# Editing a minibinder against a MarR family regulator

The surface this binder covers is built mostly from helices, with a hydrophobic patch bordered by polar and charged side chains. It belongs to a MarR family transcriptional regulator from Arcobacteraceae. The binder has 71 residues and three helices.

Target sequence: MKKELIALASKVTDLSNKLIISQLEKNNINGIVPSHGSIFILLYENEQVTMKDIADFVHKTKPTVTILVDKLVKMGYVKKEKSKTDSRVTFVELTQKGKDLKPVFEEISNNINNIIYKNLTTNEAVQTEKTLRKVIANLNFEDIV

Starting binder: EREREREALLQLYALMEKYFESSNGKNSAEAFFKLRKKASNNPELSRAFDKYGFQFFFFFLFLKKERKEEQ

Predicted structure:
């Protein structure tokens, strides 16, 4: 037995990440980074948020969040609006184009899964996931500070 | 170097499952926030999260329980 489990899991993760990026590009979603995804999660769960809410959520500085949000504004996915009662507060929400990305992200997720599970029987897929969960448990990640 | 990155990634997946299970799939944003906040306390975890974050994005967006979508 070659004992290649960690190397193979790492390779699967690297290839999966590249596939995700390729699928985003295929759908004309160019130039986004994982932190943009975090912003979409927050906005799909909350109709309107503040720039501060985003900074707290992604754990980035306010200047960094401004760069991230302004990219999404330029792409047409979000809009910013200053609060009428406190000019220090800026609201952020999805445009309709940004809302329409959710089914596109779902299509990408489905395509990725179709590729990953291609040529796997149901039993092979189930057993692989079970085995990987056992390996994860054996690594004893009970407390990650 | 590469070994430390692999360990960090596996730790993130373990935390991902822990926080998703504890939320019962009810609040993907809250579970994701807990994962991100926990990862920010460790430079290796934070770097791995930034590099592989799309996988966590798709997990929390689409592998959450169907209940949220019905509401």
């Amino acid at each position: 037995m070659k004992k290649e489990l960690i190397a193979l899991a790492s390779k699967v993760t690297d290839l999966s990440n590249k596939l995700i990026i390729s699928q985003l590009e295929k759908n004309n979603i160019n130039g986004i980074v994982p932190s943009h995804g975090s912003i979409f999660i927050l906005l799909y769960e909350n109709e309107q948020v503040t720039m501060k809410d985003i900074a707290d959520f992604v754990h980035k500085t306010k200047p960094t969040v401004t760069i991230l949000v302004d990219k999404l504004v330029k792409m047409g996915y979000v809009k910013k609006e200053k609060s009428k009662t406190d000019s220090r507060v800026t609201f952020v929400e999805l445009t309709q184009k940004g809302k329409d990305l959710k089914p596109v992200f779902e299509e990408i997720s489905n395509n990725i899964n179709n590729i990953i599970y291609k040529n796997l029987t149901t039993n092979e897929a189930v057993q692989t996931e079970k085995t990987l969960r056992k390996v994860i448990a054996n690594l004893n990640f009970e407390d990650i500070v | 170097e590469r070994e430390r990155e692999r360990e960090a990634l596996l730790q993130l997946y373990a935390l991902m499952e822990k926080y998703f299970e504890s939320s019962n799939g009810k609040n993907s944003a809250e579970a994701f926030f807990k994962l991100r906040k926990k990862a920010s306390n460790n430079p290796e975890l934070s770097r791995a999260f930034d590099k592989y974050g799309f996988q966590f994005f798709f997990f929390f967006l689409f592998l959450k329980k169907e209940r949220k979508e019905e509401q």

Every structure and binding effect described here is computed, not measured. Each variant is made from the reference, the best design so far, and compared with it. Edits always refer to the binder.

## L10I+G53F+F54M+F58N

If we introduce L10I+G53F+F54M+F58N, we see looser predicted binding. In the reference, helix 3 sets F54 against target I20, L24 and P34, and F58 against target I20, F105 and I108. The variant cannot be placed reliably, so the cost of replacing these rings, one with a polar amide, is only an inference. The starting design remains the reference.

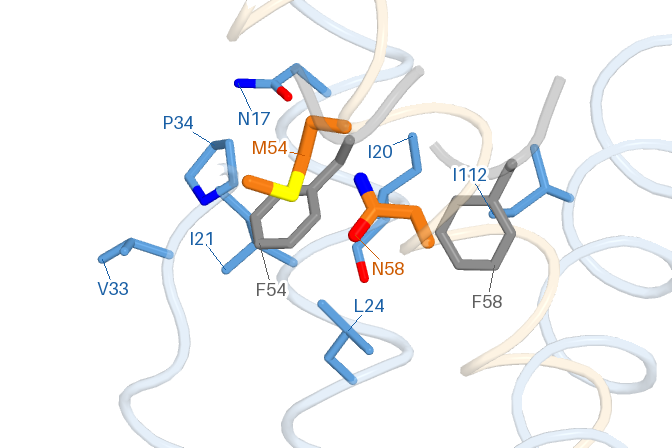
F54M and F58N laid onto the reference pose near target I20, L24 and P34, with old side chains gray, new ones orange and target residues blue. Each close-up shows one of several predicted models, with close polar atoms joined by dashes; the text counts only contacts that most of the models share.

## Y13F+S28L+F62Y

Carrying Y13F+S28L+F62Y, the binder is predicted to bind better than the reference. On helix 3, Y62 grazes target S109 as the phenylalanine does and also reaches target N113, polar neighbors that may suit a hydroxyl. Binder F13 and L28 make no stable contact, while binder Q55 gains a hydrogen bond to target S16. No single edit can be credited, and all three carry forward.

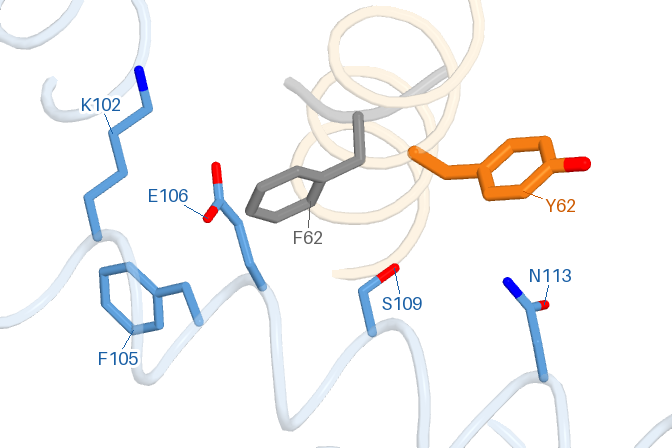
F62Y beside target F105, S109 and N113.

## A14Y+L15V+K18R+L61G

With A14Y+L15V+K18R+L61G installed, the design is expected to prove an inferior binder. Glycine removes the packing of binder L61 on target F105 and may destabilize helix 3. On helix 1, Y14 keeps target I136 but loses F141, which binder V15 picks up, and K18R gives up a salt bridge to target E142. The reference stands.

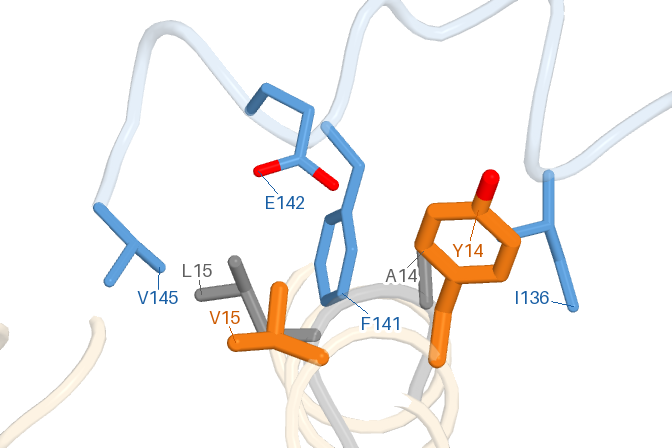
A14Y and L15V near target I136, F141 and E142.

## Q11V+F32W+F33Q+K64Y

Here Q11V+F32W+F33Q+K64Y lowers predicted binding. Binder positions 11, 32 and 33 keep their packing partners, and W32 adds a hydrogen bond to target S38. K64Y, however, trades a salt bridge with target E45 for a glancing contact, a plausible source of the loss. The edits are dropped.

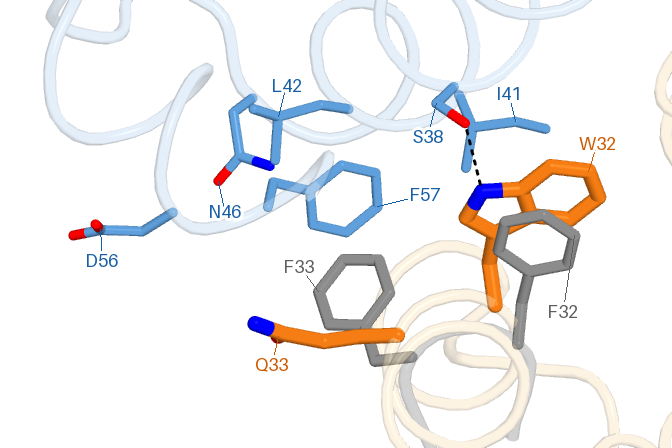
F32W and F33Q near target S38, I41 and F57.

## S40Y+Y52K+F57W

Variant S40Y+Y52K+F57W is predicted to be affinity-lowering. In the reference, binder S40 touches target H59, binder Y52 hydrogen-bonds to target D14, and binder F57 nestles among target G37, F40, I41, Y44 and F105. Tryptophan may fit that pocket poorly, but the variant has no dependable pose to examine. It is set aside.

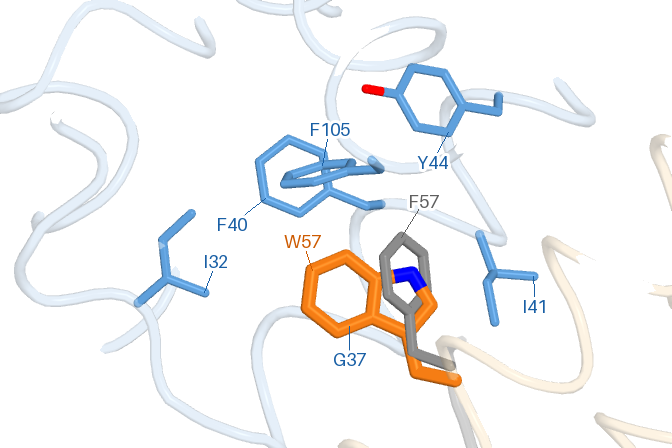
F57W with target G37, F40, I41, Y44 and F105.

## F32V+N42P+D50G+F60R

If we introduce F32V+N42P+D50G+F60R, modelled binding loosens. The smaller V32 on helix 2 no longer reaches target S38 or I41, and R60 on helix 3 leaves target I41 while forming a salt bridge with target E45. D50G exchanges a salt bridge to target K60 for backbone hydrogen bonds to target S35. The whole pose shifts, blurring individual effects, and we keep the reference.

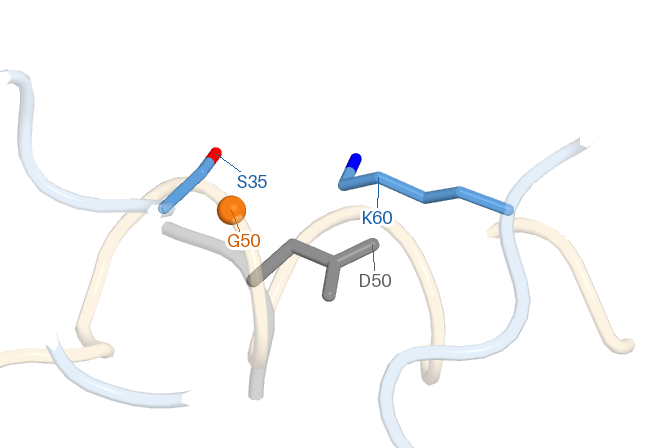
D50G with target S35 and K60.

## F49H+F54M+Q55N

Carrying F49H+F54M+Q55N, the binder is computed to bind worse than the reference. Binder M54 retains target I32 and P34 but loses I20, I21, L24 and V33. The shorter binder N55 hydrogen-bonds to target N17 instead of S16, and position 49 still only skims target S38. Reduced hydrophobic coverage may contribute, though it is not isolated. None of these edits is kept.

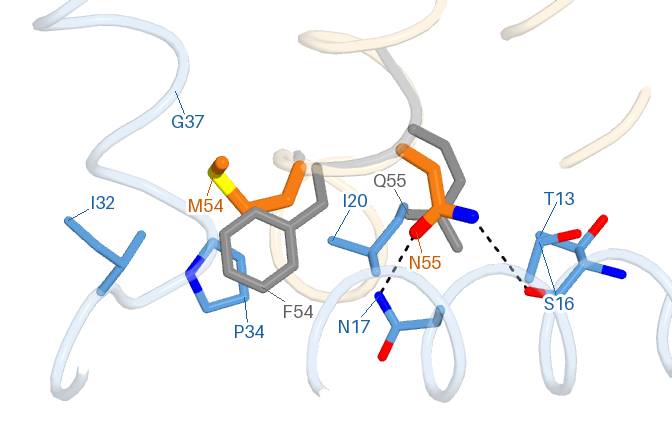
F54M and Q55N near target S16, N17, I20, I32 and P34.

## S40N+Y52F+K65R

With S40N+Y52F+K65R installed, we have a predicted superior binder. On helix 2, N40 keeps serine's contact with target H59 and adds a hydrogen bond to the backbone of target F57, perhaps because its amide reaches farther. Binder F52 still rests on target T13 without tyrosine's bond to target D14, and binder R65 brushes target E106. This becomes the reference.

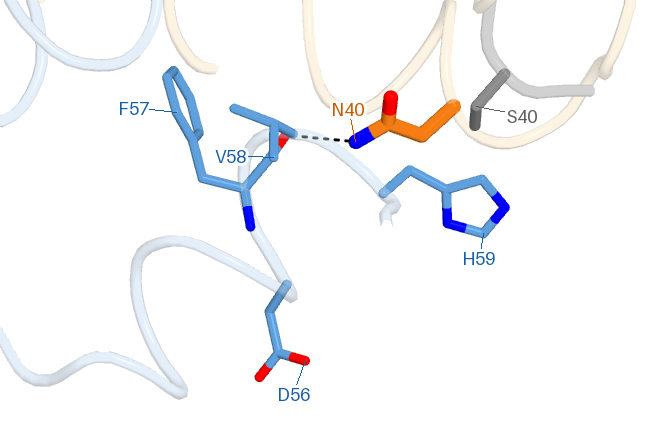
S40N beside target F57, V58 and H59.

## R6A+E7I+L9F+N27S

Here R6A+E7I+L9F+N27S raises predicted binding. Helix 1 presents a more nonpolar face: A6 meets target A9 and S10, I7 covers target I6 and L139, and F9 reaches target T13, where leucine has no lasting contact. In the binder's loop, S27 gains a hydrogen bond to target E45. Both kinds of contact may help, and all four edits are retained.

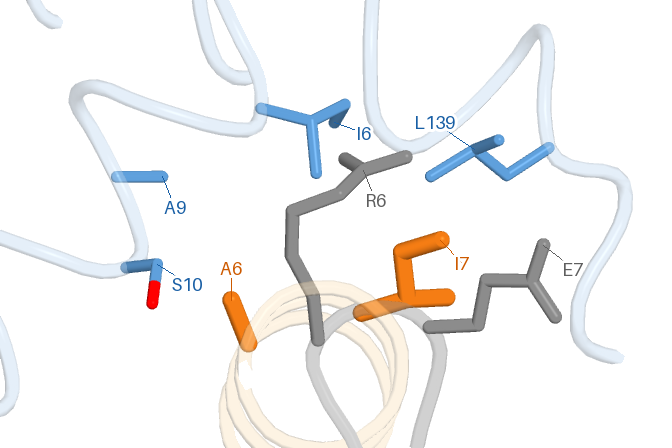
R6A and E7I near target I6, A9, S10 and L139, with the old binder laid onto the new pose.

## F49Y+F57H+L61I

Variant F49Y+F57H+L61I is computed to be roughly affinity-preserving. Binder H57 loses target F40 but stays against I41 and F105 and hydrogen-bonds to the backbone of target G37, which may compensate. Binder I61 keeps target E106 while losing F105, and position 49 remains peripheral. The reference is unchanged.

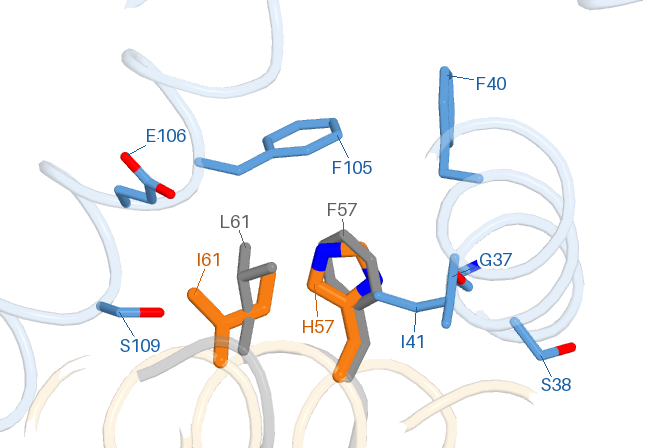
F57H and L61I among target G37, F40, I41, F105 and E106.

## Q11I+E17V

If we introduce Q11I+E17V, predicted binding holds about steady. On helix 1, I11 lies against target F141 just as glutamine does. E17V removes a salt bridge to target R133, suggesting that this pair adds little or that gains elsewhere offset it. Neither edit is adopted.

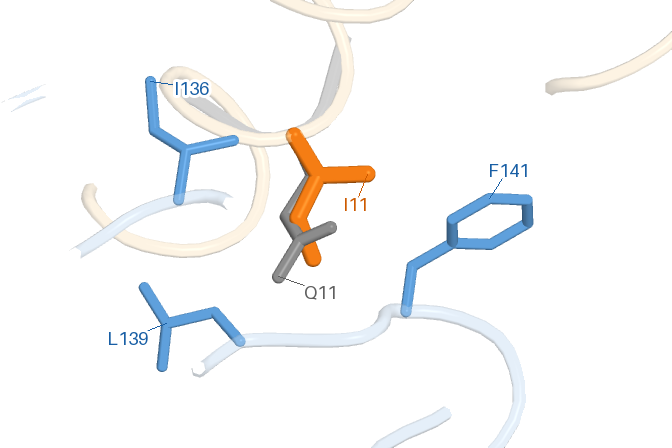
Q11I near target I136, L139 and F141.

## F9H+F54L+Q55N

Carrying F9H+F54L+Q55N, the binder is expected to bind much like the reference. Binder H9 stays on target T13 and adds a hydrogen bond to it. Binder L54 covers less than phenylalanine but holds target I20, V33 and P34, while binder N55 bonds to target N17 in place of T13 and S16. Keeping I20 and V33 may distinguish leucine from the earlier methionine, though the backgrounds differ. The reference stays.

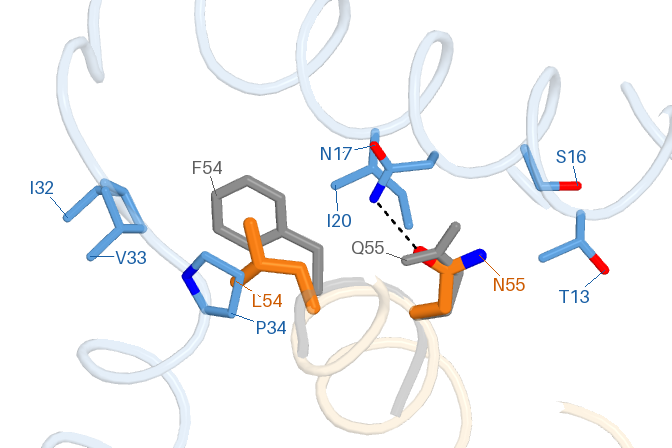
F54L and Q55N near target N17, I20, V33 and P34.

## E17V+E70R

With E17V+E70R installed, the design is modelled as a roughly equivalent binder. Binder position 70 makes no persistent contact with either side chain. E17V again removes the bridge to target R133 without evident cost, strengthening the inference that it is dispensable. The edits are not carried forward.

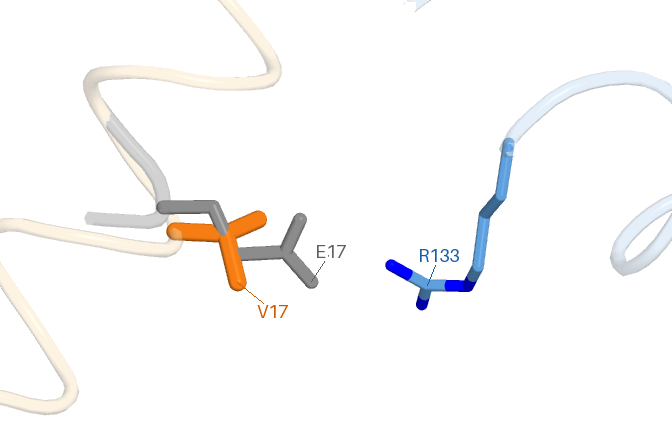
E17V with target R133.

## F33Y+F57W

Here F33Y+F57W lowers computed binding. Binder Y33 keeps target F57 and adds H59, while binder W57 touches the same pocket residues as phenylalanine. These contacts do not explain the result. Helix 1 does lose packing on target A9 and F141, so the added bulk may disturb how the binder sits. We keep the reference.

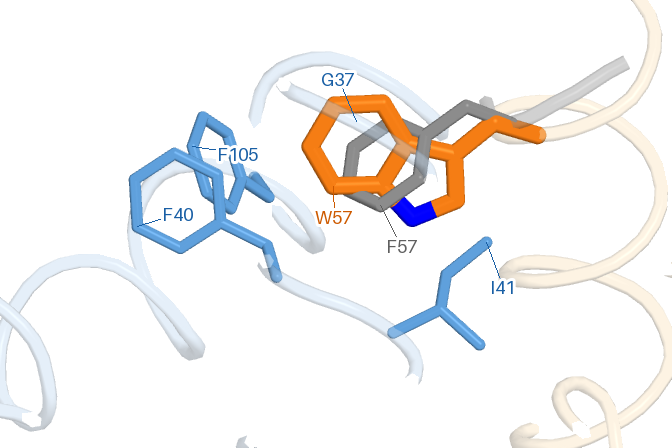
F57W among target G37, F40, I41 and F105.

## K26R+L28R+K37N+R65L

Variant K26R+L28R+K37N+R65L is classed by prediction as affinity-lowering. In the reference, L28 on helix 2 now lies on target I41, and its backbone hydrogen-bonds to target E45. Arginine loses both interactions and only grazes E45, despite the opposite charge. Binder R26 makes no stable contact, and K37N gives up target H59. These losses may outweigh the new packing of binder L65 on target E106, and the variant is discarded.

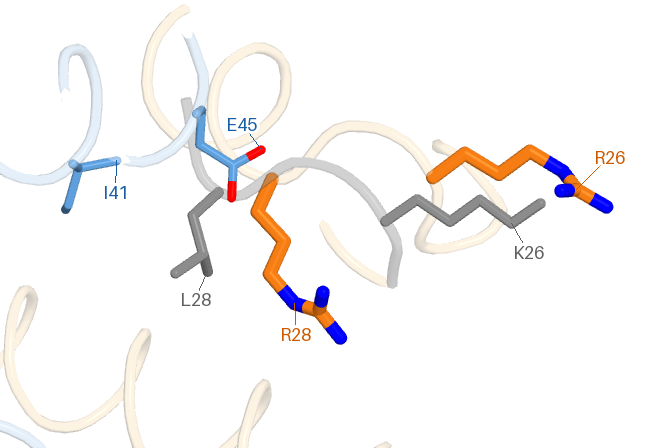
L28R and K26R near target I41 and E45.

## A14S+K18E

If we introduce A14S+K18E, we see tighter predicted binding. Local contacts offer no explanation: on helix 1, position 14 skims target I136 before and after, and position 18 has no regular partner. Elsewhere, binder R36 gains a hydrogen bond to the backbone of target V58, and binder F59 and L61 gain packing on target I116 and S109, respectively. The effect may be indirect. Both edits are kept.

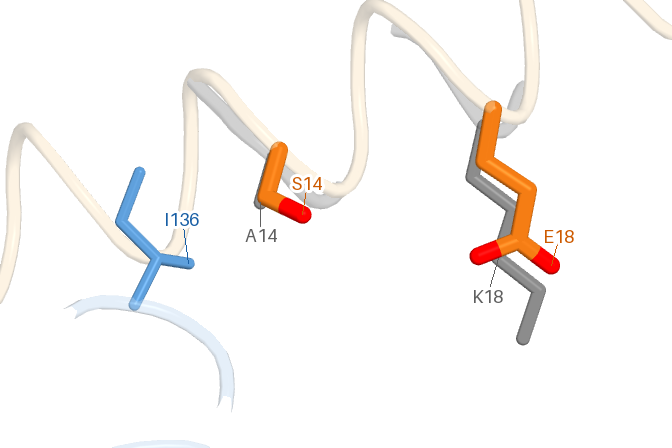
A14S and K18E with target I136.

## The resulting design

The best design combines Y13F+S28L+F62Y, S40N+Y52F+K65R, R6A+E7I+L9F+N27S and A14S+K18E. It is predicted to bind far better than the start, with a confidently modelled interface.

Final binder: EREREAIAFLQLFSLMEEYFESSNGKSLAEAFFKLRKKANNNPELSRAFDKFGFQFFFFFLYLKRERKEEQ

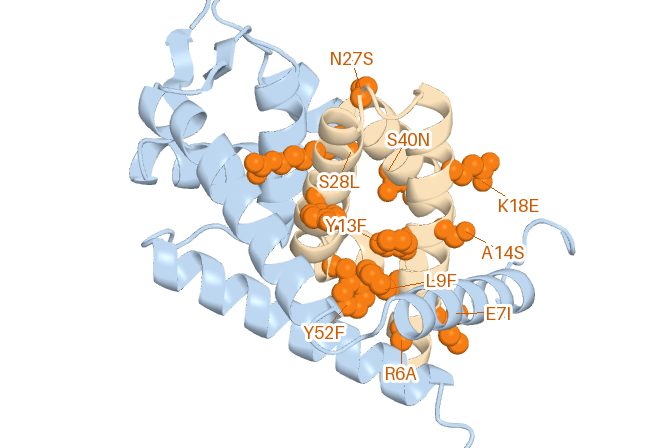
The final complex, with the target pale blue, the binder pale orange and side chains that differ from the start as orange spheres.

## What this target wants

The predictions favor a hydrophobic core on binder helix 3: F54 against target I20, V33 and P34, F57 in the pocket by target I41 and F105, and F58 and L61 around target F105. Leucine at 54, histidine at 57 and isoleucine at 61 appear tolerated. Binder L28 and F32 extend the packing over target I41, while nonpolar A6, I7 and F9 cover the target from I6 to T13.

Around this core, they favor polar partners: binder S27 and a positive K64 for target E45, an amide at 40 for target H59, Y62 for target N113, and an amide at 55 near target S16 and N17. The salt bridge to target R133 seems optional.

The predictions disfavor variants with methionine at binder position 54, tryptophan at 57, asparagine at 58, glycine at 61 or arginine at 28, and those that replace F32, D50 or K64. Because every variant combines edits, each of these preferences remains an inference.